Changing a minibinder against an EthD domain-containing protein

The target was an EthD domain-containing protein from Flavobacteriaceae.

Target sequence: MIKLTVLYPNNADVKFDKEYYTKQHSQLLSELLGDAIVASDVNFGLTGATPYIAAPYVVIANLTFASLDSFEKSFGANAAAILADLPNFTNAQPLVQISEVV

Starting binder sequence: NSVDENDSPEEKAQRRANLMGMIDFFLDFQQMVLKIKKNGKKGFKKGIKKLKKAMKIFRKKYVDKGALHADDFYDIMKKILKKLQ

All structures and binding effects described here were predicted by computation, not measured.

In the first round, one change was made to the binder: Leu19→Phe. The predicted outcome for binding was a decline. Leu19, in helix 1, had rested against the target's Phe71, Glu72 and Gly76, and with phenylalanine the binder could not be placed reliably. The ring may have been too bulky for that spot. The starting design was kept.

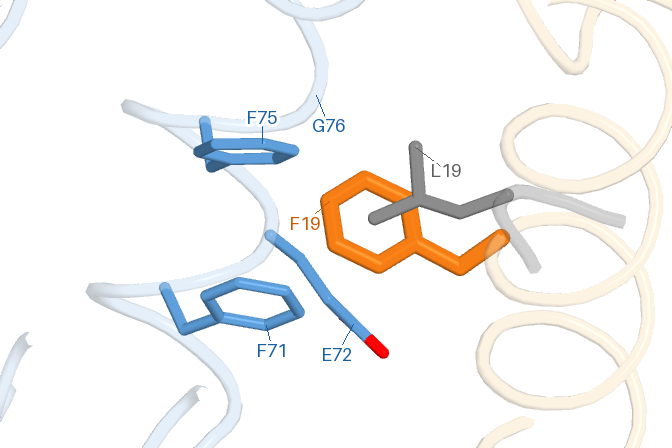
Leu19→Phe beside target Phe71, Glu72, Phe75 and Gly76, with the old side chain gray, the new one orange and target residues blue. In every panel, a dashed line is a polar contact in that particular model; only those that persist from model to model count as bonds in the text.

Where Val3→Phe was made in round two, the binder's predicted affinity was preserved. This loop valine had touched the target's Lys73, whereas phenylalanine found no lasting partner, suggesting that the contact had mattered little. The change was not kept.

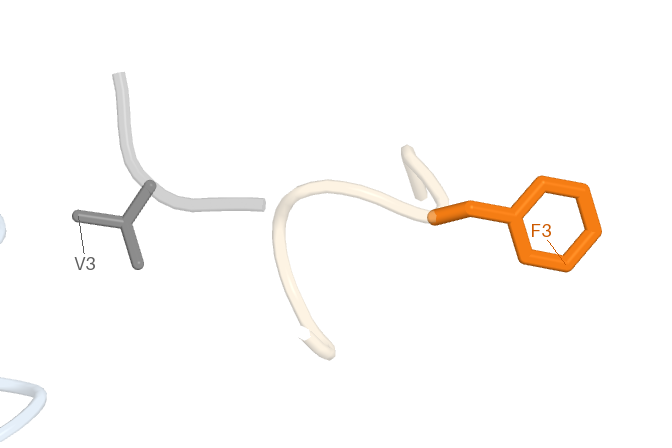
Val3→Phe, with the old binder laid onto the new pose and no target residue close enough to draw.

According to the model, round three's Leu19→Arg and Lys83→Val likely diminished binding. No dependable pose emerged, and both were dropped. Arginine put a charge where leucine had met the target's Phe71, while valine, in helix 3, replaced a lysine that had touched target Pro87 and hydrogen-bonded to Asn88. Either could have been responsible.

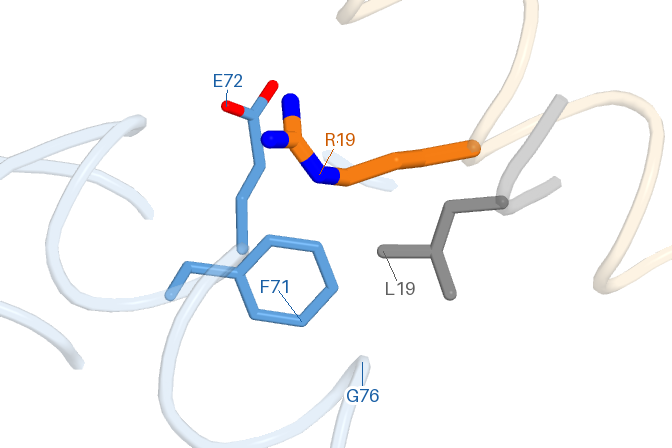
Leu19→Arg beside target Phe71, Glu72 and Gly76.

On round four's prediction, Arg16→His made binding about the same. Arg16, in helix 1, had lain against the target's Leu68 and formed a salt bridge with Glu72. The histidine variant's pose was uncertain, so contacts could not explain the result. The starting design stayed.

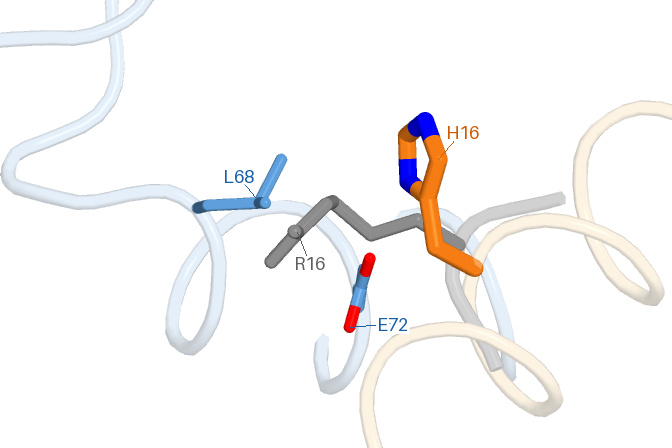
Arg16→His beside target Leu68 and Glu72.

In round five, the predicted affinity for Arg16→His with Gln30→Pro was classed as improved. His16 settled against the target's Leu68 and Ile98 and hydrogen-bonded to Glu72, while the binder's Arg15 took over the salt bridge. Farther along helix 1, Pro30 lost glutamine's hydrogen bond to the target's Leu83 backbone and only grazed Pro87. The binder's Ile23 and His69 gained contacts, and its Lys83 lost them. Since histidine alone had not helped, the gain seemed to need proline, alone or in combination. This pair became the best design so far.

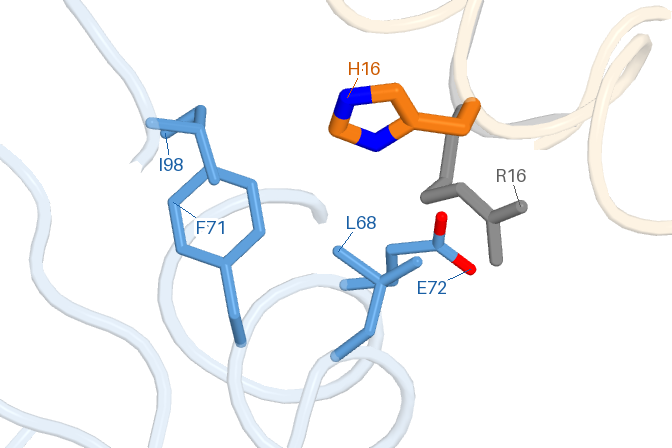
Arg16→His beside target Leu68, Phe71, Glu72 and Ile98.

Round six made one change to that design: Val3→Phe. The computed outcome was an improvement, and it was carried forward. Valine had by now only brushed the target's Lys73, whereas the larger ring reached both Asp69 and Lys73. The binder's Leu34 also met target Pro87. The same change had been neutral earlier, so its value apparently depended on the rest of the binder.

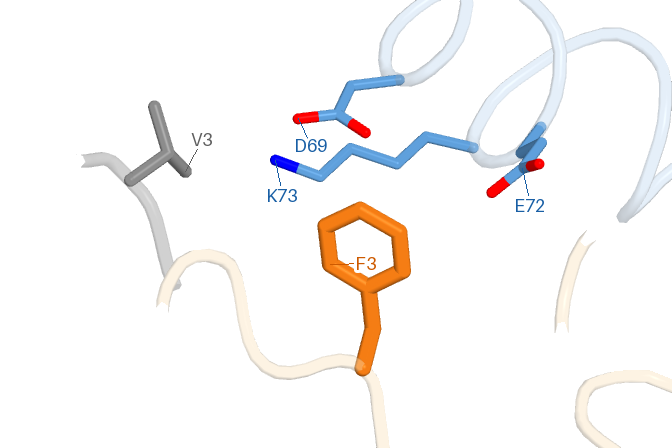
Val3→Phe beside target Asp69, Glu72 and Lys73, with the old binder laid onto the new pose.

Where Gln31→Val and His69→Asn were made in round seven, predicted affinity fell sharply. Gln31, in helix 1, had hydrogen-bonded to the target's backbone at Asn91 and Ala92. His69, in a loop, had bonded to the target's Glu72 backbone and covered Gly76 and Ala77. Valine's side chain cannot hydrogen-bond and asparagine offers less surface, but neither could be singled out. The variant had no reliable pose and was discarded.

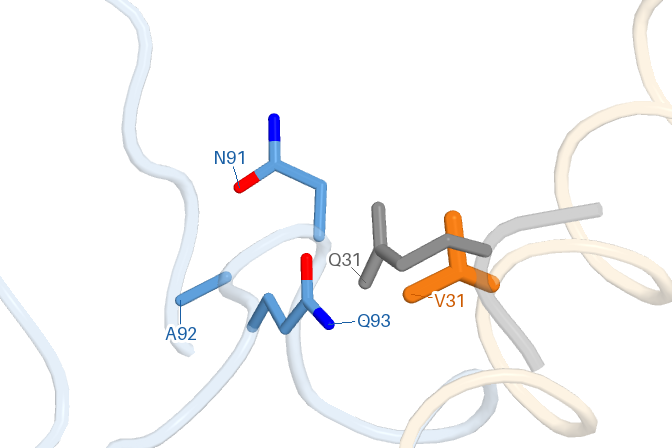
Gln31→Val beside target Asn91, Ala92 and Gln93.

From what the model said, round eight's Pro30→Gln and His69→Phe likely enhanced binding greatly. Restoring Gln30 recovered the hydrogen bond to the target's Leu83 backbone and removed a proline, which tends to strain helices. Phe69 gave up histidine's hydrogen bond but still lay over target Gly76 and Ala77, small residues that leave room for a flat, nonpolar ring. Among other shifts, the binder's His16 gained contact with target Ile98, and its Ile23 with target Leu83. The two changes shared the credit and were carried forward.

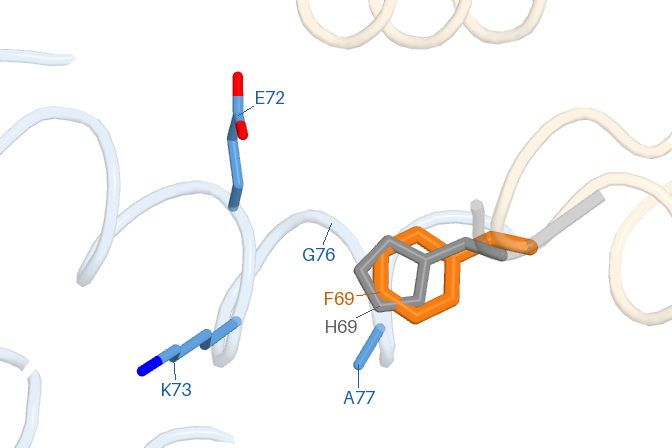
His69→Phe beside target Glu72, Lys73, Gly76 and Ala77.

On round nine's prediction, Phe25→Asp and Ile76→Glu made binding no different from the best design so far. Position 25, in helix 1, had no stable contact either way. In helix 3, Glu76 met the target's Ala80 and Ala84 as isoleucine had, perhaps through its nonpolar stem. Neither change was kept.

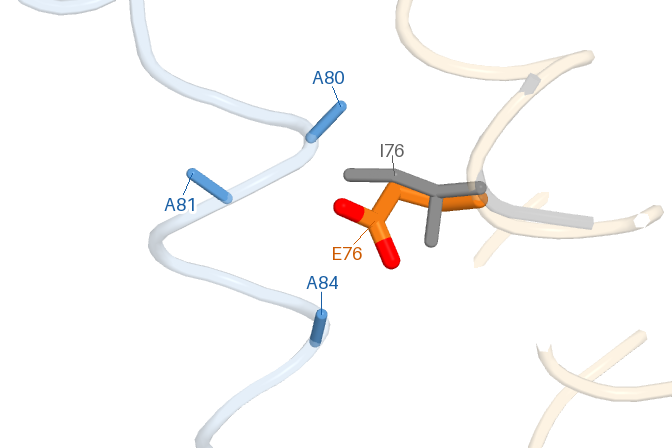
Ile76→Glu beside target Ala80, Ala81 and Ala84.

Round ten's Asp75→Asn left the predicted affinity class unaltered. Neither side chain at this helix 3 position engaged the target, which probably explained why removing the charge did so little. The change was set aside.

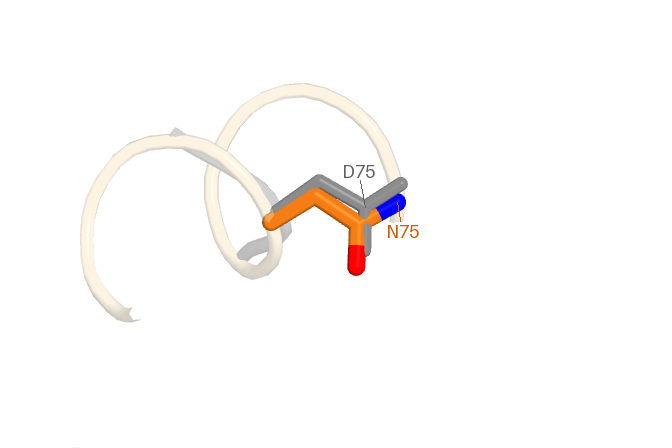
Asp75→Asn, with no target residue close enough to draw.

Two changes were made to helix 1 in round eleven: Arg15→Phe and Gln31→Asn. The modelled outcome for binding was a decline. Arg15 had formed salt bridges with the target's Asp69 and Glu72, while phenylalanine hardly reached Glu72. The shorter Asn31 exchanged a hydrogen bond to the target's Asn91 backbone for one to Gln93. Either loss could have contributed, and the pair was dropped.

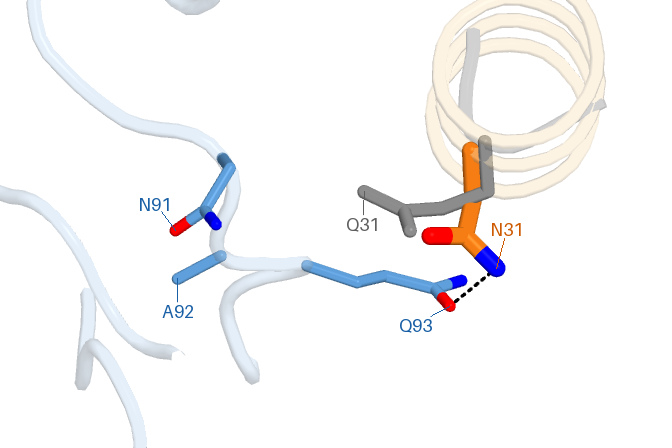
Gln31→Asn beside target Asn91, Ala92 and Gln93.

Where Ser2→Asn and Gln31→Ala were made in round twelve, computed affinity held steady. Loop position 2 had no lasting contact before or after. Ala31 lost the bond to the target's Asn91 and most of the contact with Gln93, suggesting that glutamine was dispensable in this design. Neither change was adopted.

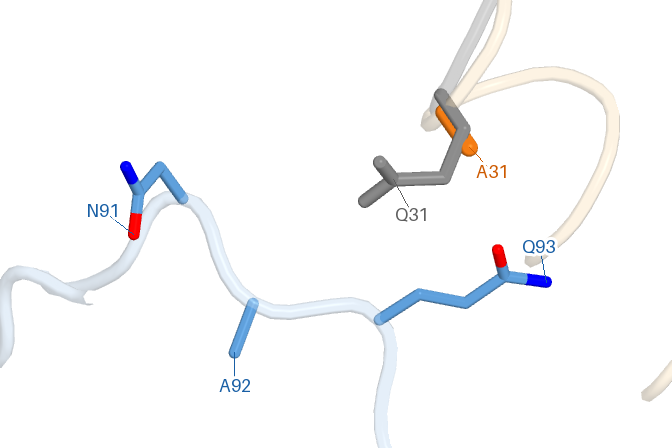
Gln31→Ala beside target Asn91, Ala92 and Gln93.

By the model's account, round thirteen's Arg15→Met and Phe69→Val likely had no effect on binding. Met15 lost both salt bridges, and Val69 kept contact with the target's Ala77 but not Gly76. Neither the charge nor the aromatic ring therefore seemed essential. The best design so far was unchanged.

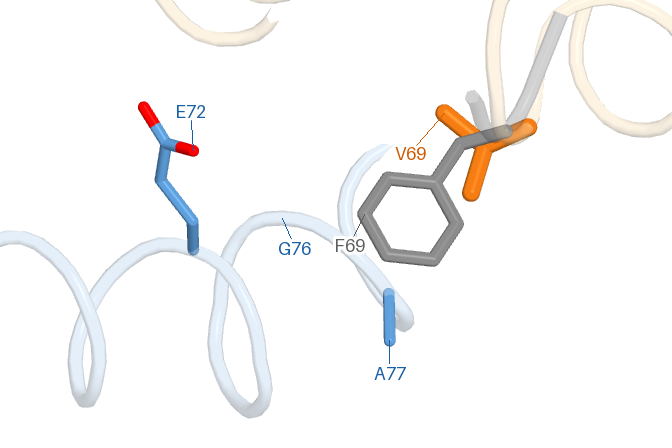
Phe69→Val beside target Glu72, Gly76 and Ala77.

On round fourteen's prediction, Ile36→Val made binding no different. The change trimmed one carbon from a helix 1 residue that had no persistent contact with the target in either form. It was not retained.

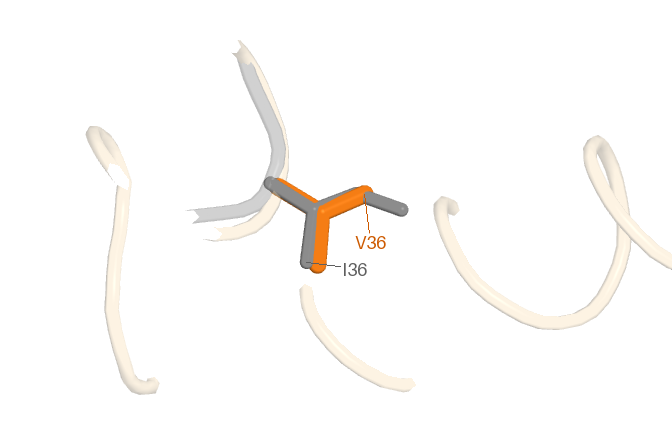
Ile36→Val, with no target residue close enough to draw.

For Ser2→Asp in round fifteen, predicted affinity was classed as unaltered. The added negative charge found no steady partner on the target, just as serine had found none, and serine stayed.

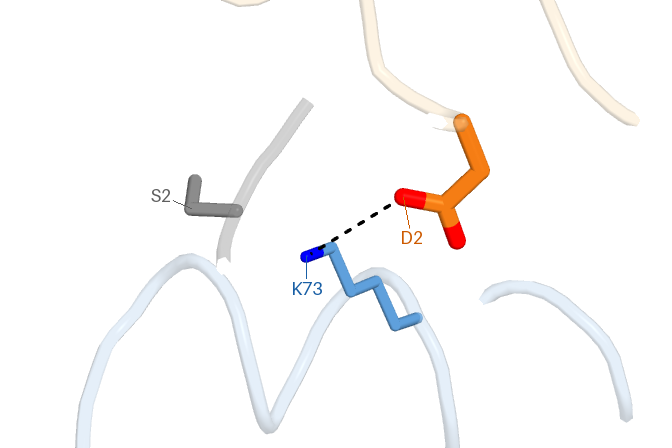
Ser2→Asp with target Lys73, the old binder laid onto the new pose.

Round sixteen made two changes to helix 1: Ile23→Lys and Asp28→Gly. The predicted outcome was a decline. Ile23 had nestled against the target's Ala79 and Leu83, while lysine lay against Leu83 and Val96, plausibly a poor setting for a charge. Gly28 lost aspartate's hydrogen bond to target Gln93 and may have loosened the helix. The binder's His16 and Leu19 also lost nonpolar contacts, although its Lys12 gained a salt bridge to target Asp69. Both changes were dropped.

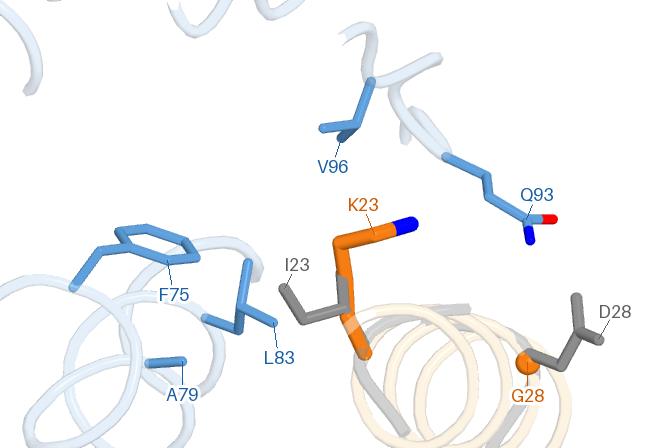
Ile23→Lys and Asp28→Gly beside target Phe75, Ala79, Leu83, Gln93 and Val96.

Where Leu19→Asp and Phe69→Ser were made in round seventeen, modelled affinity dropped steeply. Both nonpolar side chains had met the target around Gly76, with leucine also reaching Phe71. Their small, polar replacements gave no trustworthy pose, possibly because they could not cover that patch. The pair was discarded.

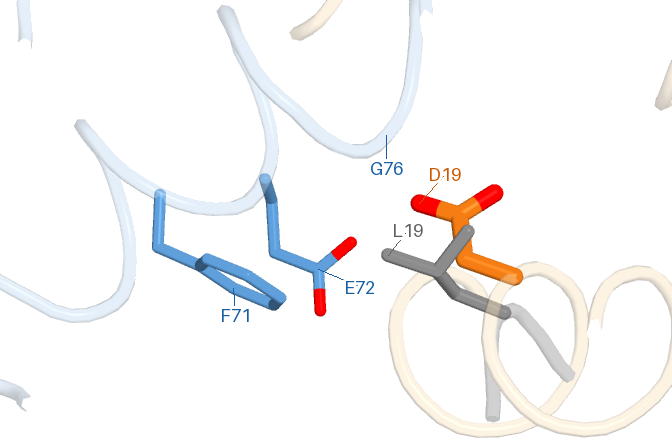
Leu19→Asp beside target Phe71, Glu72 and Gly76.

From what the model said, round eighteen's Glu5→Pro likely had no effect on binding. Neither residue at this loop position held a contact with the target, and the change was not kept.

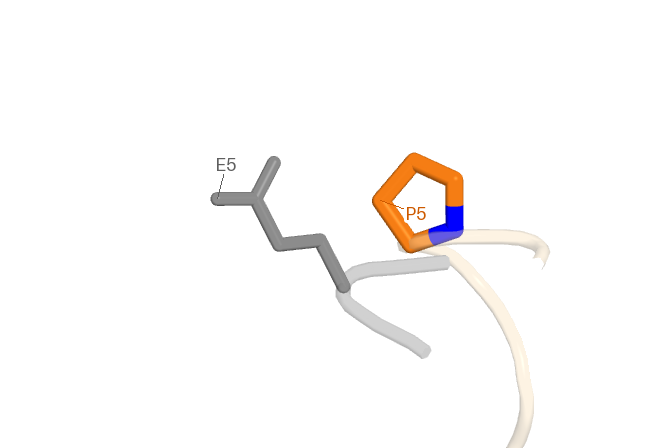
Glu5→Pro, with no target residue close enough to draw.

The best design overall came from round eight and differed from the start by Val3→Phe, Arg16→His and His69→Phe. It was predicted to bind far better than the starting binder, with a confidently modelled interface.

Final binder sequence: NSFDENDSPEEKAQRHANLMGMIDFFLDFQQMVLKIKKNGKKGFKKGIKKLKKAMKIFRKKYVDKGALFADDFYDIMKKILKKLQ

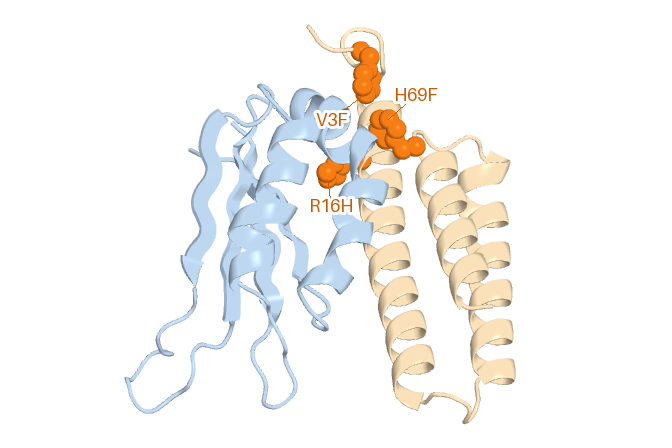
The whole final complex, with the target pale blue, the binder pale orange and side chains that differ from the start as orange spheres.

The predictions favored a nonpolar face on binder helix 1, where Leu19, Met20, Ile23, Phe26 and Leu27 covered the target's Phe71, Ala79, Leu83, Pro94 and Ile98. Beside it, the binder's Phe69, Phe73 and Ile76 lay over a glycine- and alanine-rich stretch of target helix, and its Phe3 rested on target Lys73. Hydrogen bonds completed the interface, from binder His16 to target Glu72, Asp28 to Gln93, and Gln30 to the Leu83 backbone. The favored combination had a large ring at position 3, histidine at 16, glutamine at 30 and a nonpolar residue at 69, although most of these were tested in pairs.

The predictions tolerated binder Met15, Ala31, Val69 and Glu76, and showed no gain from changes away from the interface. They argued most consistently for keeping Leu19, since every variant with an aromatic or charged residue there fared worse. More tentatively, because the changes came in pairs, they disfavored a charge at position 23, glycine at 28 and small polar side chains at 69.